Designing a minibinder against an MscS domain protein from Paenibacillus

An isoleucine on a beta strand, offering a greasy side chain and a backbone free to form hydrogen bonds, lay at the middle of the site, with acidic residues around it. The target was a mechanosensitive ion channel MscS domain-containing protein from Paenibacillus, possibly represented here by a single domain, and the binder was a 92-residue miniprotein. All structures were computed rather than measured, so every effect on binding is a prediction.

Target sequence: MCFFFHSRLWARIKQLEVHQALLTERVDMLNARIEQLEAEVRSGIVVNPQLQQFLESKIGQYISISTSSVTVLGTVLAVGTDAVEIRETSGDIVIIPFSQISVVQ

Starting binder sequence: EELSFEVLGNLILRVRRRGGAPPRYEAPPELREVAREIAALLEALAAAEGVPLRGVQYRIEEPEDPERAEANARRIVRYLRGRLERYRREAQ

Predicted starting complex, target first:
């Protein structure tokens, strides 16, 4: 390495350093947005505003909710922002996070 | 009378008026902590509604995905807190 740096080479090095810093900042912002979107999906807010509205229209009605492991049959008692409350015919009360719901009939 | 509830895999809080079986799966501390919070919220809701309640027991079944189960349990906590806050607001 020559102890004399060409001014063009030094300028190119500085441009790369600035570009790298900008890219790092954008990656950090994208990661933060991804984490926010993941949190919204877990809460059910982003994935299913239509699901919440549909279930609210079914309060007092008998419906079928399929989840990944079971099917729940019952009357809709209440709907939150990210979960629904069902009364089964047995009298049991079941609270189902929207994130578990695959099909509603 | 006593309520019991079950955390069924990744899935669901089921509340029954009859007691459930004692816990057989030793859940991670995080799930046990959330289950205690759910029990406390169910007791607060019963008290707010004037339902005589002697206690809440619970059972946690082994989940397929413990992180997903914990996230879903926290959604149930959020739901129950919202129910309690709405009740207290509307009762005024």
């Amino acid at each position: 390495m020559c102890f004399f740096f060409h001014s063009r080479l030094w300028a190119r090095i500085k441009q790369l350093e600035v570009h790298q810093a900008l890219l790092t900042e954008r990656v950090d912002m994208l990661n933060a947005r991804i984490e926010q979107l993941e949190a919204e999906v877990r809460s059910g807010i982003v994935v299913n505003p239509q699901l919440q509205q549909f279930l609210e229209s079914k309060i007092g009605q008998y419906i079928s909710i399929s989840t990944s492991s079971v099917t729940v049959l019952g009357t809709v008692l209440a709907v939150g922002t990210d979960a629904v409350e069902i009364r089964e015919t047995s009298g049991d009360i079941v609270i189902i996070p929207f994130s578990q719901i695959s099909v509603v009939q | 009378e006593e309520l019991s509830f079950e955390v069924l895999g990744n899935l669901i809080l089921r509340v029954r008026r009859r007691g459930g079986a004692p816990p057989r799966y030793e859940a991670p501390p995080e799930l046990r902590e959330v289950a205690r919070e759910i029990a406390a919220l169910l007791e607060a809701l019963a008290a707010a509604e004037g339902v005589p309640l002697r206690g809440v027991q619970y059972r946690i079944e082994e989940p397929e995905d413990p992180e997903r189960a914990e996230a879903n349990a926290r959604r149930i906590v959020r739901y129950l807190r919202g129910r309690l806050e709405r009740y207290r607001r509307e009762a005024q």

That isoleucine was target I95. The binder's second strand paired with the target through backbone hydrogen bonds from L13 to I95 and from V15 to I93, while binder R14 and R16 formed salt bridges with target E88 and D92, respectively. The binder's second helix lay alongside, placing I76, Y79 and L80 against target I95, and pairing R78 with target D82 and R83 with target E85. Each round mutated the best design so far and was judged against it.

In round 1, Y79E was predicted to leave the binder's hold on the target much looser. The helix tyrosine had rested on target G80, A83, E85 and I95 and hydrogen bonded to E85, whereas the mutant could not be placed reliably. Glutamate probably both removed the ring's packing and set a negative charge against target E85.

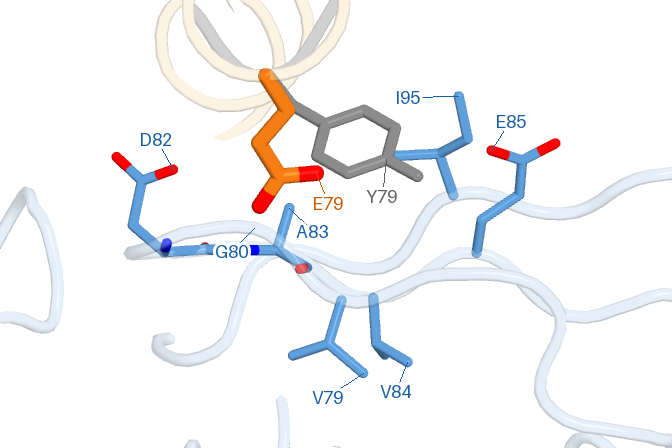
Binder Y79E overlaid on the earlier pose near target G80, A83, E85 and I95, with the old side chain gray, the new one orange and target residues blue. Here and below, any dashes link polar atoms that lie close in one sampled model; the text follows the consensus of the predictions, so the two can differ.

In round 2, with L11G+R17P+A27G, the complex was expected to be about as stable as before, and the mutations were not kept. Strand position 11 only grazed the target with either residue, and loop position 27 made no steady contact. The new loop proline settled on target G91. The pose shifted, adding a hydrogen bond from binder N10 to target S69 and a salt bridge from binder R14 to target D92, without evident net benefit.

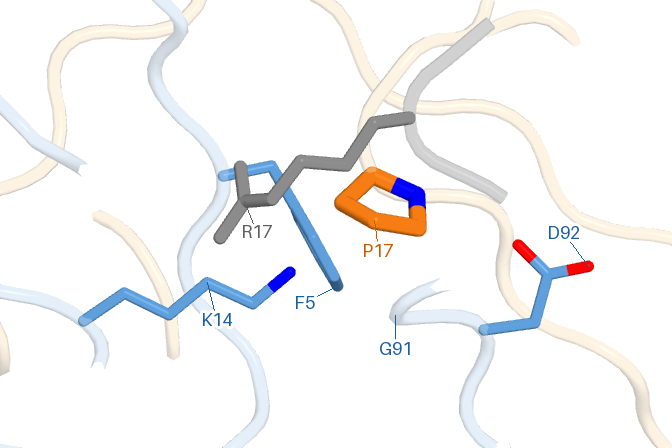
Binder R17P near target G91 and D92, with the old binder overlaid on the new pose.

Round 3 gave the mutant N10L+R75A+I76W, whose predicted binding was greatly diminished. No dependable pose remained. Loop residue N10 had only brushed target Q100, but in the helix R75 had lain against target D82 and P97, and I76 against I95 and P97. Lost packing at 75 or crowding at 76 could have been responsible, though the effects could not be separated.

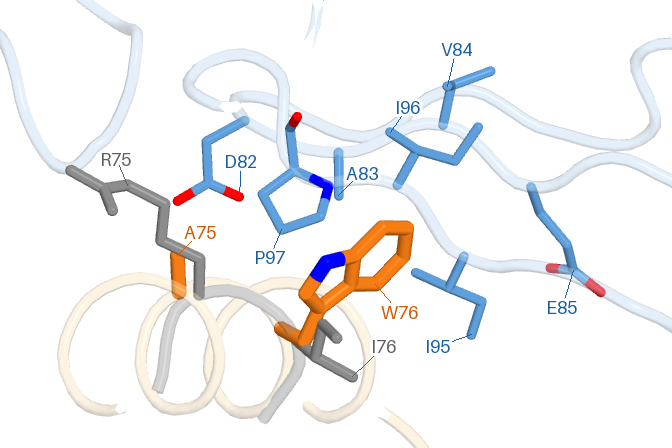
Binder R75A and I76W overlaid on the earlier pose near target D82, I95 and P97.

In round 4, V15W+I76F+Y79S left the modelled hold far looser. Binder V15 had paired with and packed against target I93, while I76 and Y79 had covered target I95. The mutant, whose position was uncertain, enlarged two aliphatic side chains and removed an aromatic one, and any of these changes might have spoiled the fit.

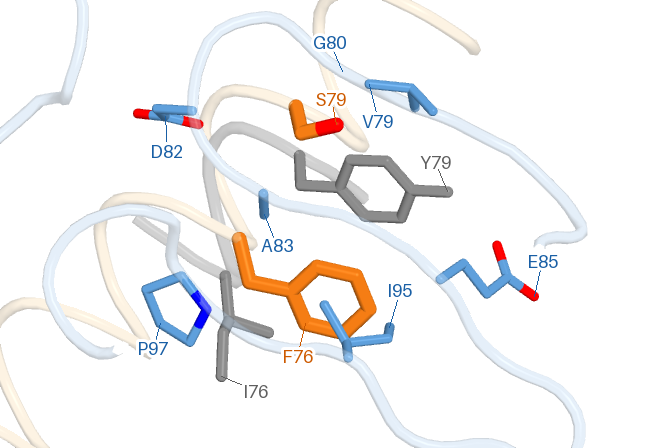
Binder I76F and Y79S overlaid on the earlier pose near target E85, I95 and P97.

When the binder acquired L80R in round 5, the complex was predicted to be much less stable. The helix leucine had touched target I95, and with arginine no convincing arrangement emerged. Although target E85 was nearby, a charge was probably ill suited to this nonpolar contact, and it may also have disturbed the binder's own core.

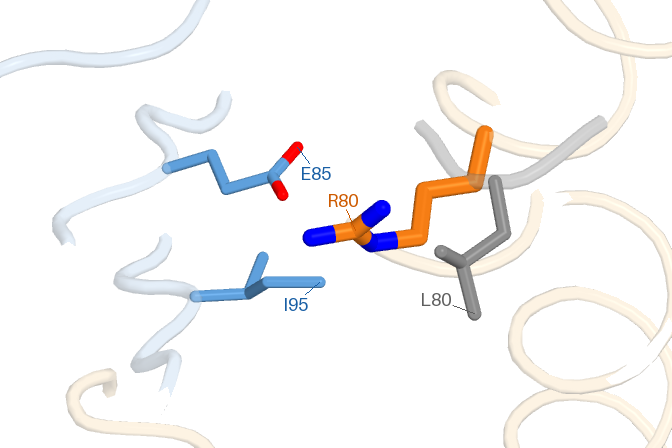
Binder L80R overlaid on the earlier pose near target E85 and I95.

The round 6 mutant, V15L+R75M+Y79W, had sharply diminished binding in the prediction. Its pose was too uncertain to show what became of the contacts with target I93, D82, P97 and I95. Tryptophan kept an aromatic ring at 79 but lacked the hydroxyl suited to target E85, although its share of the loss was not isolated.

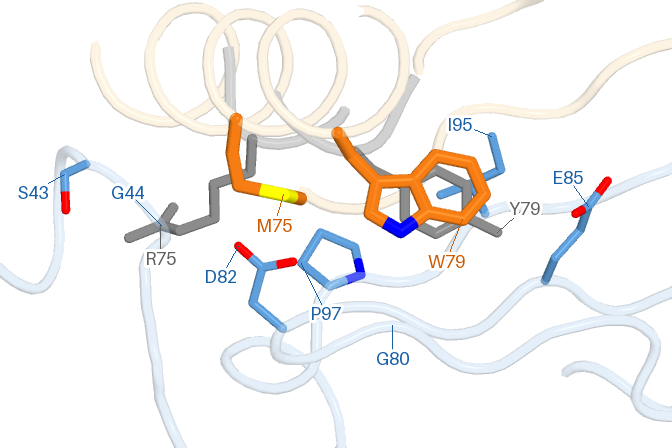
Binder R75M and Y79W near target D82, E85, I95 and P97.

In round 7, R75Y was predicted to loosen the hold. The arginine had stretched over target D82 and P97, and the tyrosine variant found no settled position. A rigid, neutral ring was presumably a poor substitute for a flexible, positive side chain beside an aspartate.

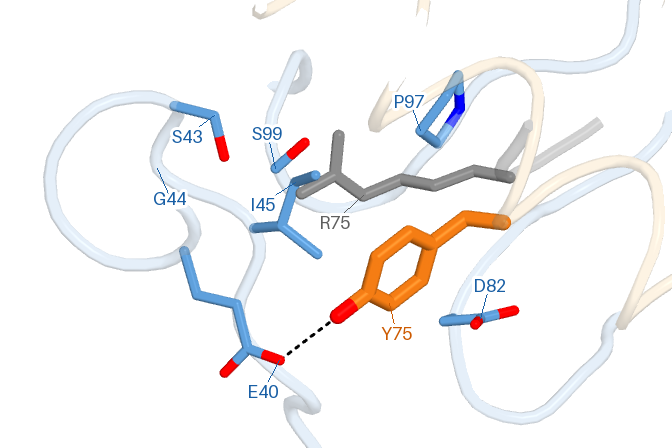
Binder R75Y near target G44, D82, P97 and S99.

With R68H+A71E+L80K in round 8, the computed complex was far less stable. No trustworthy pose was obtained. Helix residue R68 had only grazed target Q100, and A71 had made no steady contact. Lysine at 80 again put a charge where leucine had met target I95, which agreed with round 5 without excluding harm from the other mutations.

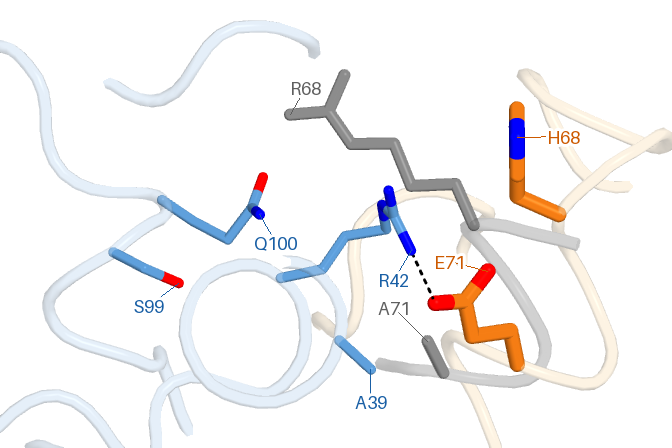
Binder R68H and A71E near target R42, S99 and Q100.

Round 9 produced R75D+R83K, and predicted binding was diminished. The mutant could not be positioned with confidence. Aspartate at 75 may have repelled target D82, while lysine kept the charge of binder R83 but perhaps not the reach of its salt bridge to target E85.

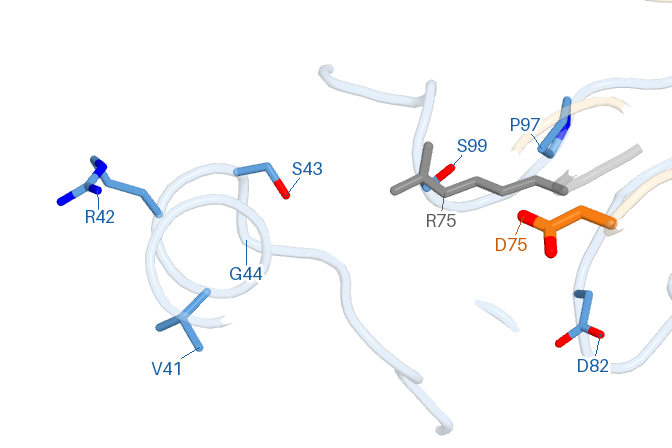
Binder R75D near target G44, D82, P97 and S99.

In round 10, L11G+R68Q+G82Y made the predicted hold tighter, and this became the best design so far. Binder G11 and Q68 stayed in marginal contact with target P97 and Q100, respectively. The new helix tyrosine lightly reached target V79 and G80, which glycine had not. Binder R83 gained packing on target A78, while R14 lost packing on target D92 and N72 on target Q100. Replacing a glycine may have steadied the helix, but no mutation could be credited alone.

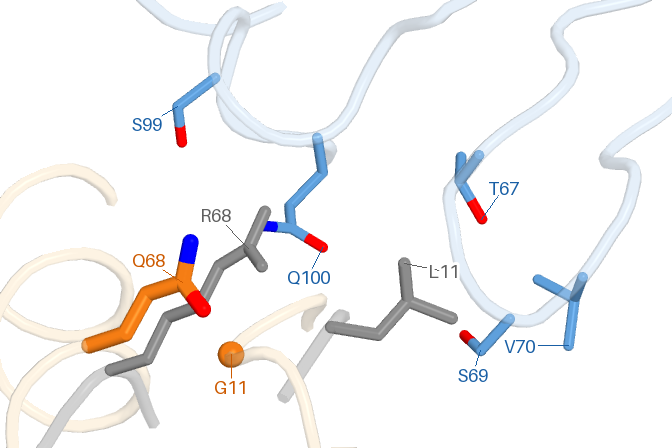
Binder L11G and R68Q near target T67, S69, S99 and Q100.

When this design acquired Y79E in round 11, the complex was expected to be much less stable. As in round 1, the packing around target I95 and the hydrogen bond to target E85 gave way to an undefined pose. The nearby binder Y82 evidently could not stand in for Y79.

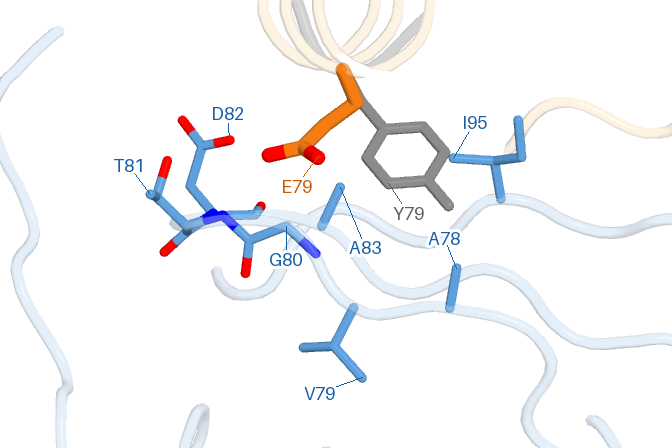
Binder Y79E overlaid on the earlier pose near target G80, A83 and I95.

In the round 12 mutant, I12S+R14E+Y82G, modelled binding was severely diminished. No reliable pose survived. Strand residue I12 had packed against target T67, I96 and Q100, and R14 had lain on target V94 and paired with E88. Lost nonpolar surface and a reversed charge were both plausible causes, and the mutant also undid G82Y.

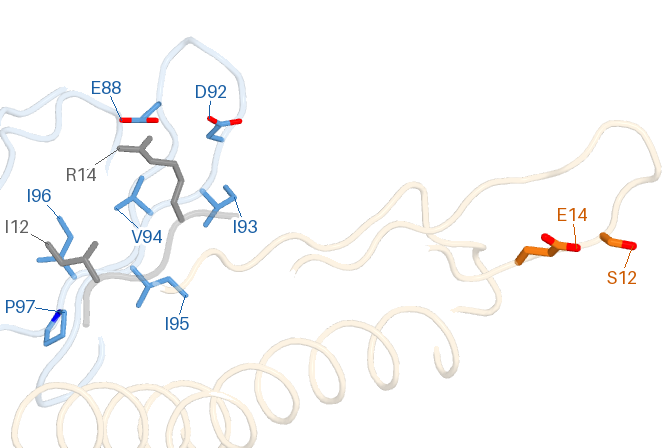
Binder I12S and R14E overlaid on the earlier pose near target E88, V94 and I96.

In round 13, N72G left the predicted hold much looser. The asparagine had touched target P97 and hydrogen bonded to S99, and without it the binder's placement was unclear. Glycine offered neither contact and, being unusually flexible, may also have weakened the helix.

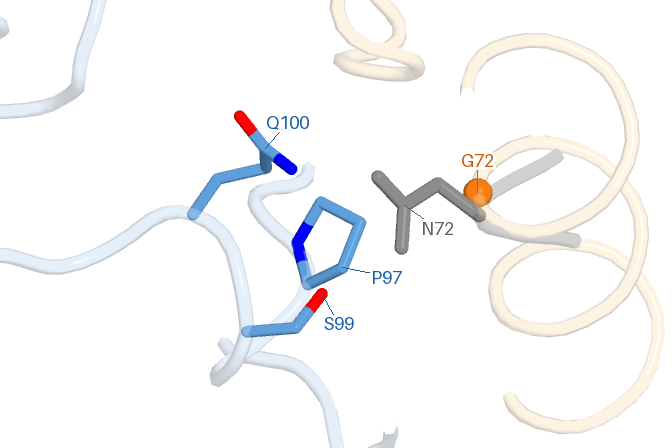
Binder N72G near target P97, S99 and Q100.

With N10S in round 14, the complex was computed to be about as stable as before, and the mutation was set aside. In the best design so far, this loop asparagine hydrogen bonded to target S68 and Q100. In a shifted pose, serine bonded to S69 instead and still packed on Q100, while binder R14 gained a salt bridge to target D92. This edge seemed to accept either small polar residue.

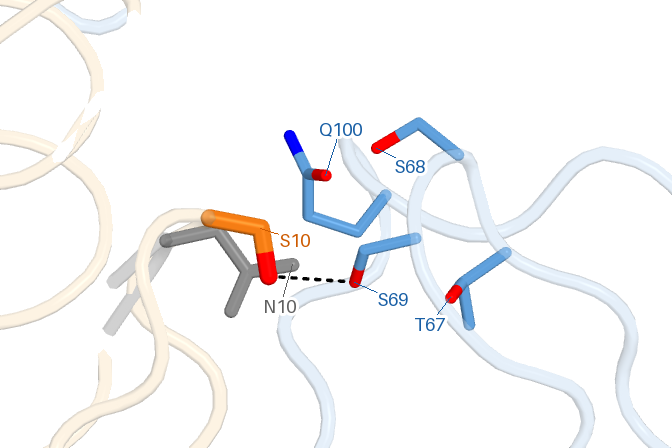
Binder N10S near target S68, S69 and Q100.

Round 15 gave V7L+R17P, whose predicted binding was greatly enhanced, and both mutations were carried forward. Position 7, in the first strand, made no steady contact with either residue, and P17 only skimmed target D92. Binder R14 gained the salt bridge to D92, but that had also appeared in rounds 2 and 14 without improvement. The contacts therefore explained little. Leucine may have filled the binder's core better, or proline stiffened the loop, although R17P had brought no gain in its earlier combination.

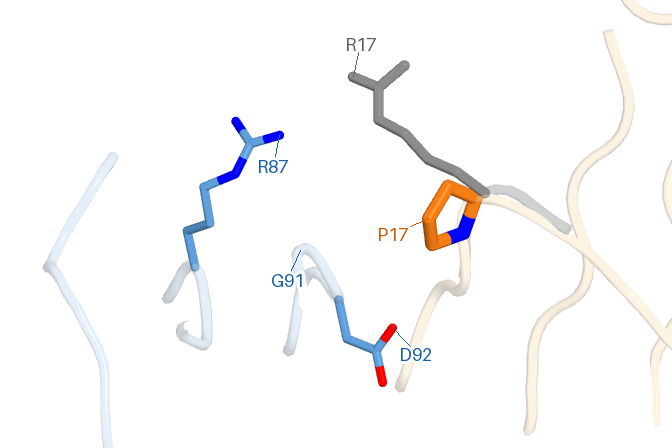
Binder R17P near target R87, G91 and D92.

In round 16, R75M loosened the modelled hold and was discarded. Arginine by then hydrogen bonded to target S99 as well as packing on D82 and P97. Methionine lay against all of these and target G44, but made no hydrogen bond. Together with round 7, this suggested that the position needed arginine's charged, hydrogen-bonding tip in addition to bulk.

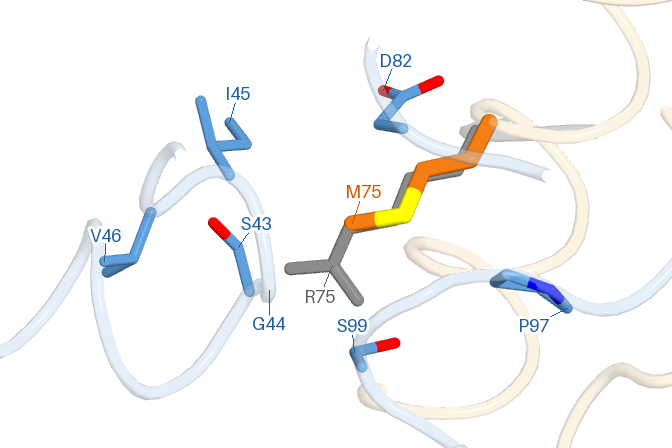
Binder R75M near target G44, D82, P97 and S99.

When the binder acquired P22R in round 17, the predicted stability of the complex was essentially unchanged, and the mutation was not kept. Neither residue at this loop position touched the target steadily, so the added charge apparently had no partner there.

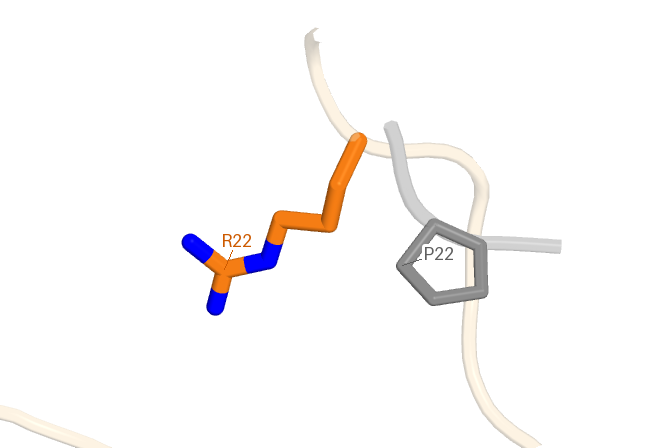
Binder P22R, with no target residue close enough to be drawn.

In the round 18 mutant, G9A, predicted binding was enhanced, and the mutation was retained. The loop glycine had grazed target S69, whereas alanine made no steady contact. Neighbouring binder N10, however, gained hydrogen bonds to target S69 and Q100 and packing on Q100, so alanine may have helped by restricting the loop. Binder I12 lost target I96, and N72 lost P97 and S99, which suggested that the harm of N72G had involved more than those contacts.

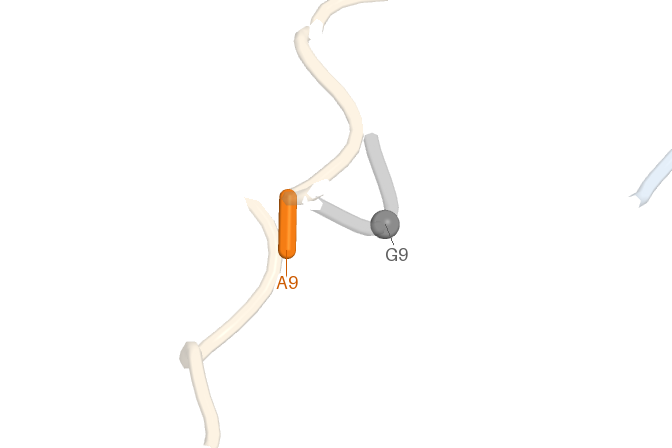
The site of binder G9A, with the old binder overlaid on the new pose and no target residue close enough to be drawn.

The best design overall carried V7L+G9A+L11G+R17P+R68Q+G82Y. It had a confidently modelled interface and was predicted to bind far better than the starting design.

Final binder sequence: EELSFELLANGILRVRPRGGAPPRYEAPPELREVAREIAALLEALAAAEGVPLRGVQYRIEEPEDPEQAEANARRIVRYLRYRLERYRREAQ

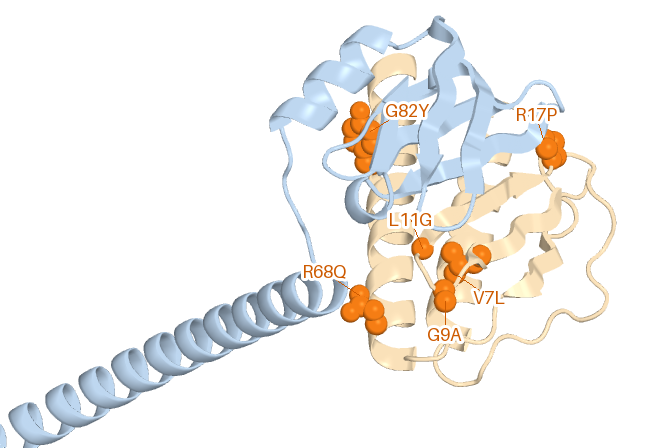
The whole final complex, with the target pale blue, the binder pale orange and side chains that differ from the start as orange spheres.

The predictions favored a binder that paired a strand with target I93 and I95 and covered I95 with nonpolar side chains. L13 and V15 supplied the backbone pairing, I12 packed on target T67 and Q100, and I76 and Y79 lay over I95. Tyrosine suited position 79 by combining that packing with a hydrogen bond to target E85. Around this centre, binder arginines met the target's acids: R14 with E88 and D92, R16 with D92, R78 with D82, and R83 with E85. Arginine was also preferred at 75, where it finally hydrogen bonded to target S99 and the backbone of G44. At the edges, a small polar residue at 10 served target S69 and Q100, and binder Y82 hydrogen bonded to the backbone of target V79.

The predictions disfavored glutamate at binder position 79, a positive charge at 80, glycine at 72, and tyrosine or methionine at 75. Larger residues at 15 and 76, serine at 12 and acids at 14 and 75 also fared poorly, though only in combinations. The predicted gains came from keeping the central side chains and changing positions with little or no target contact, perhaps by steadying the strand and helix that carried the interface.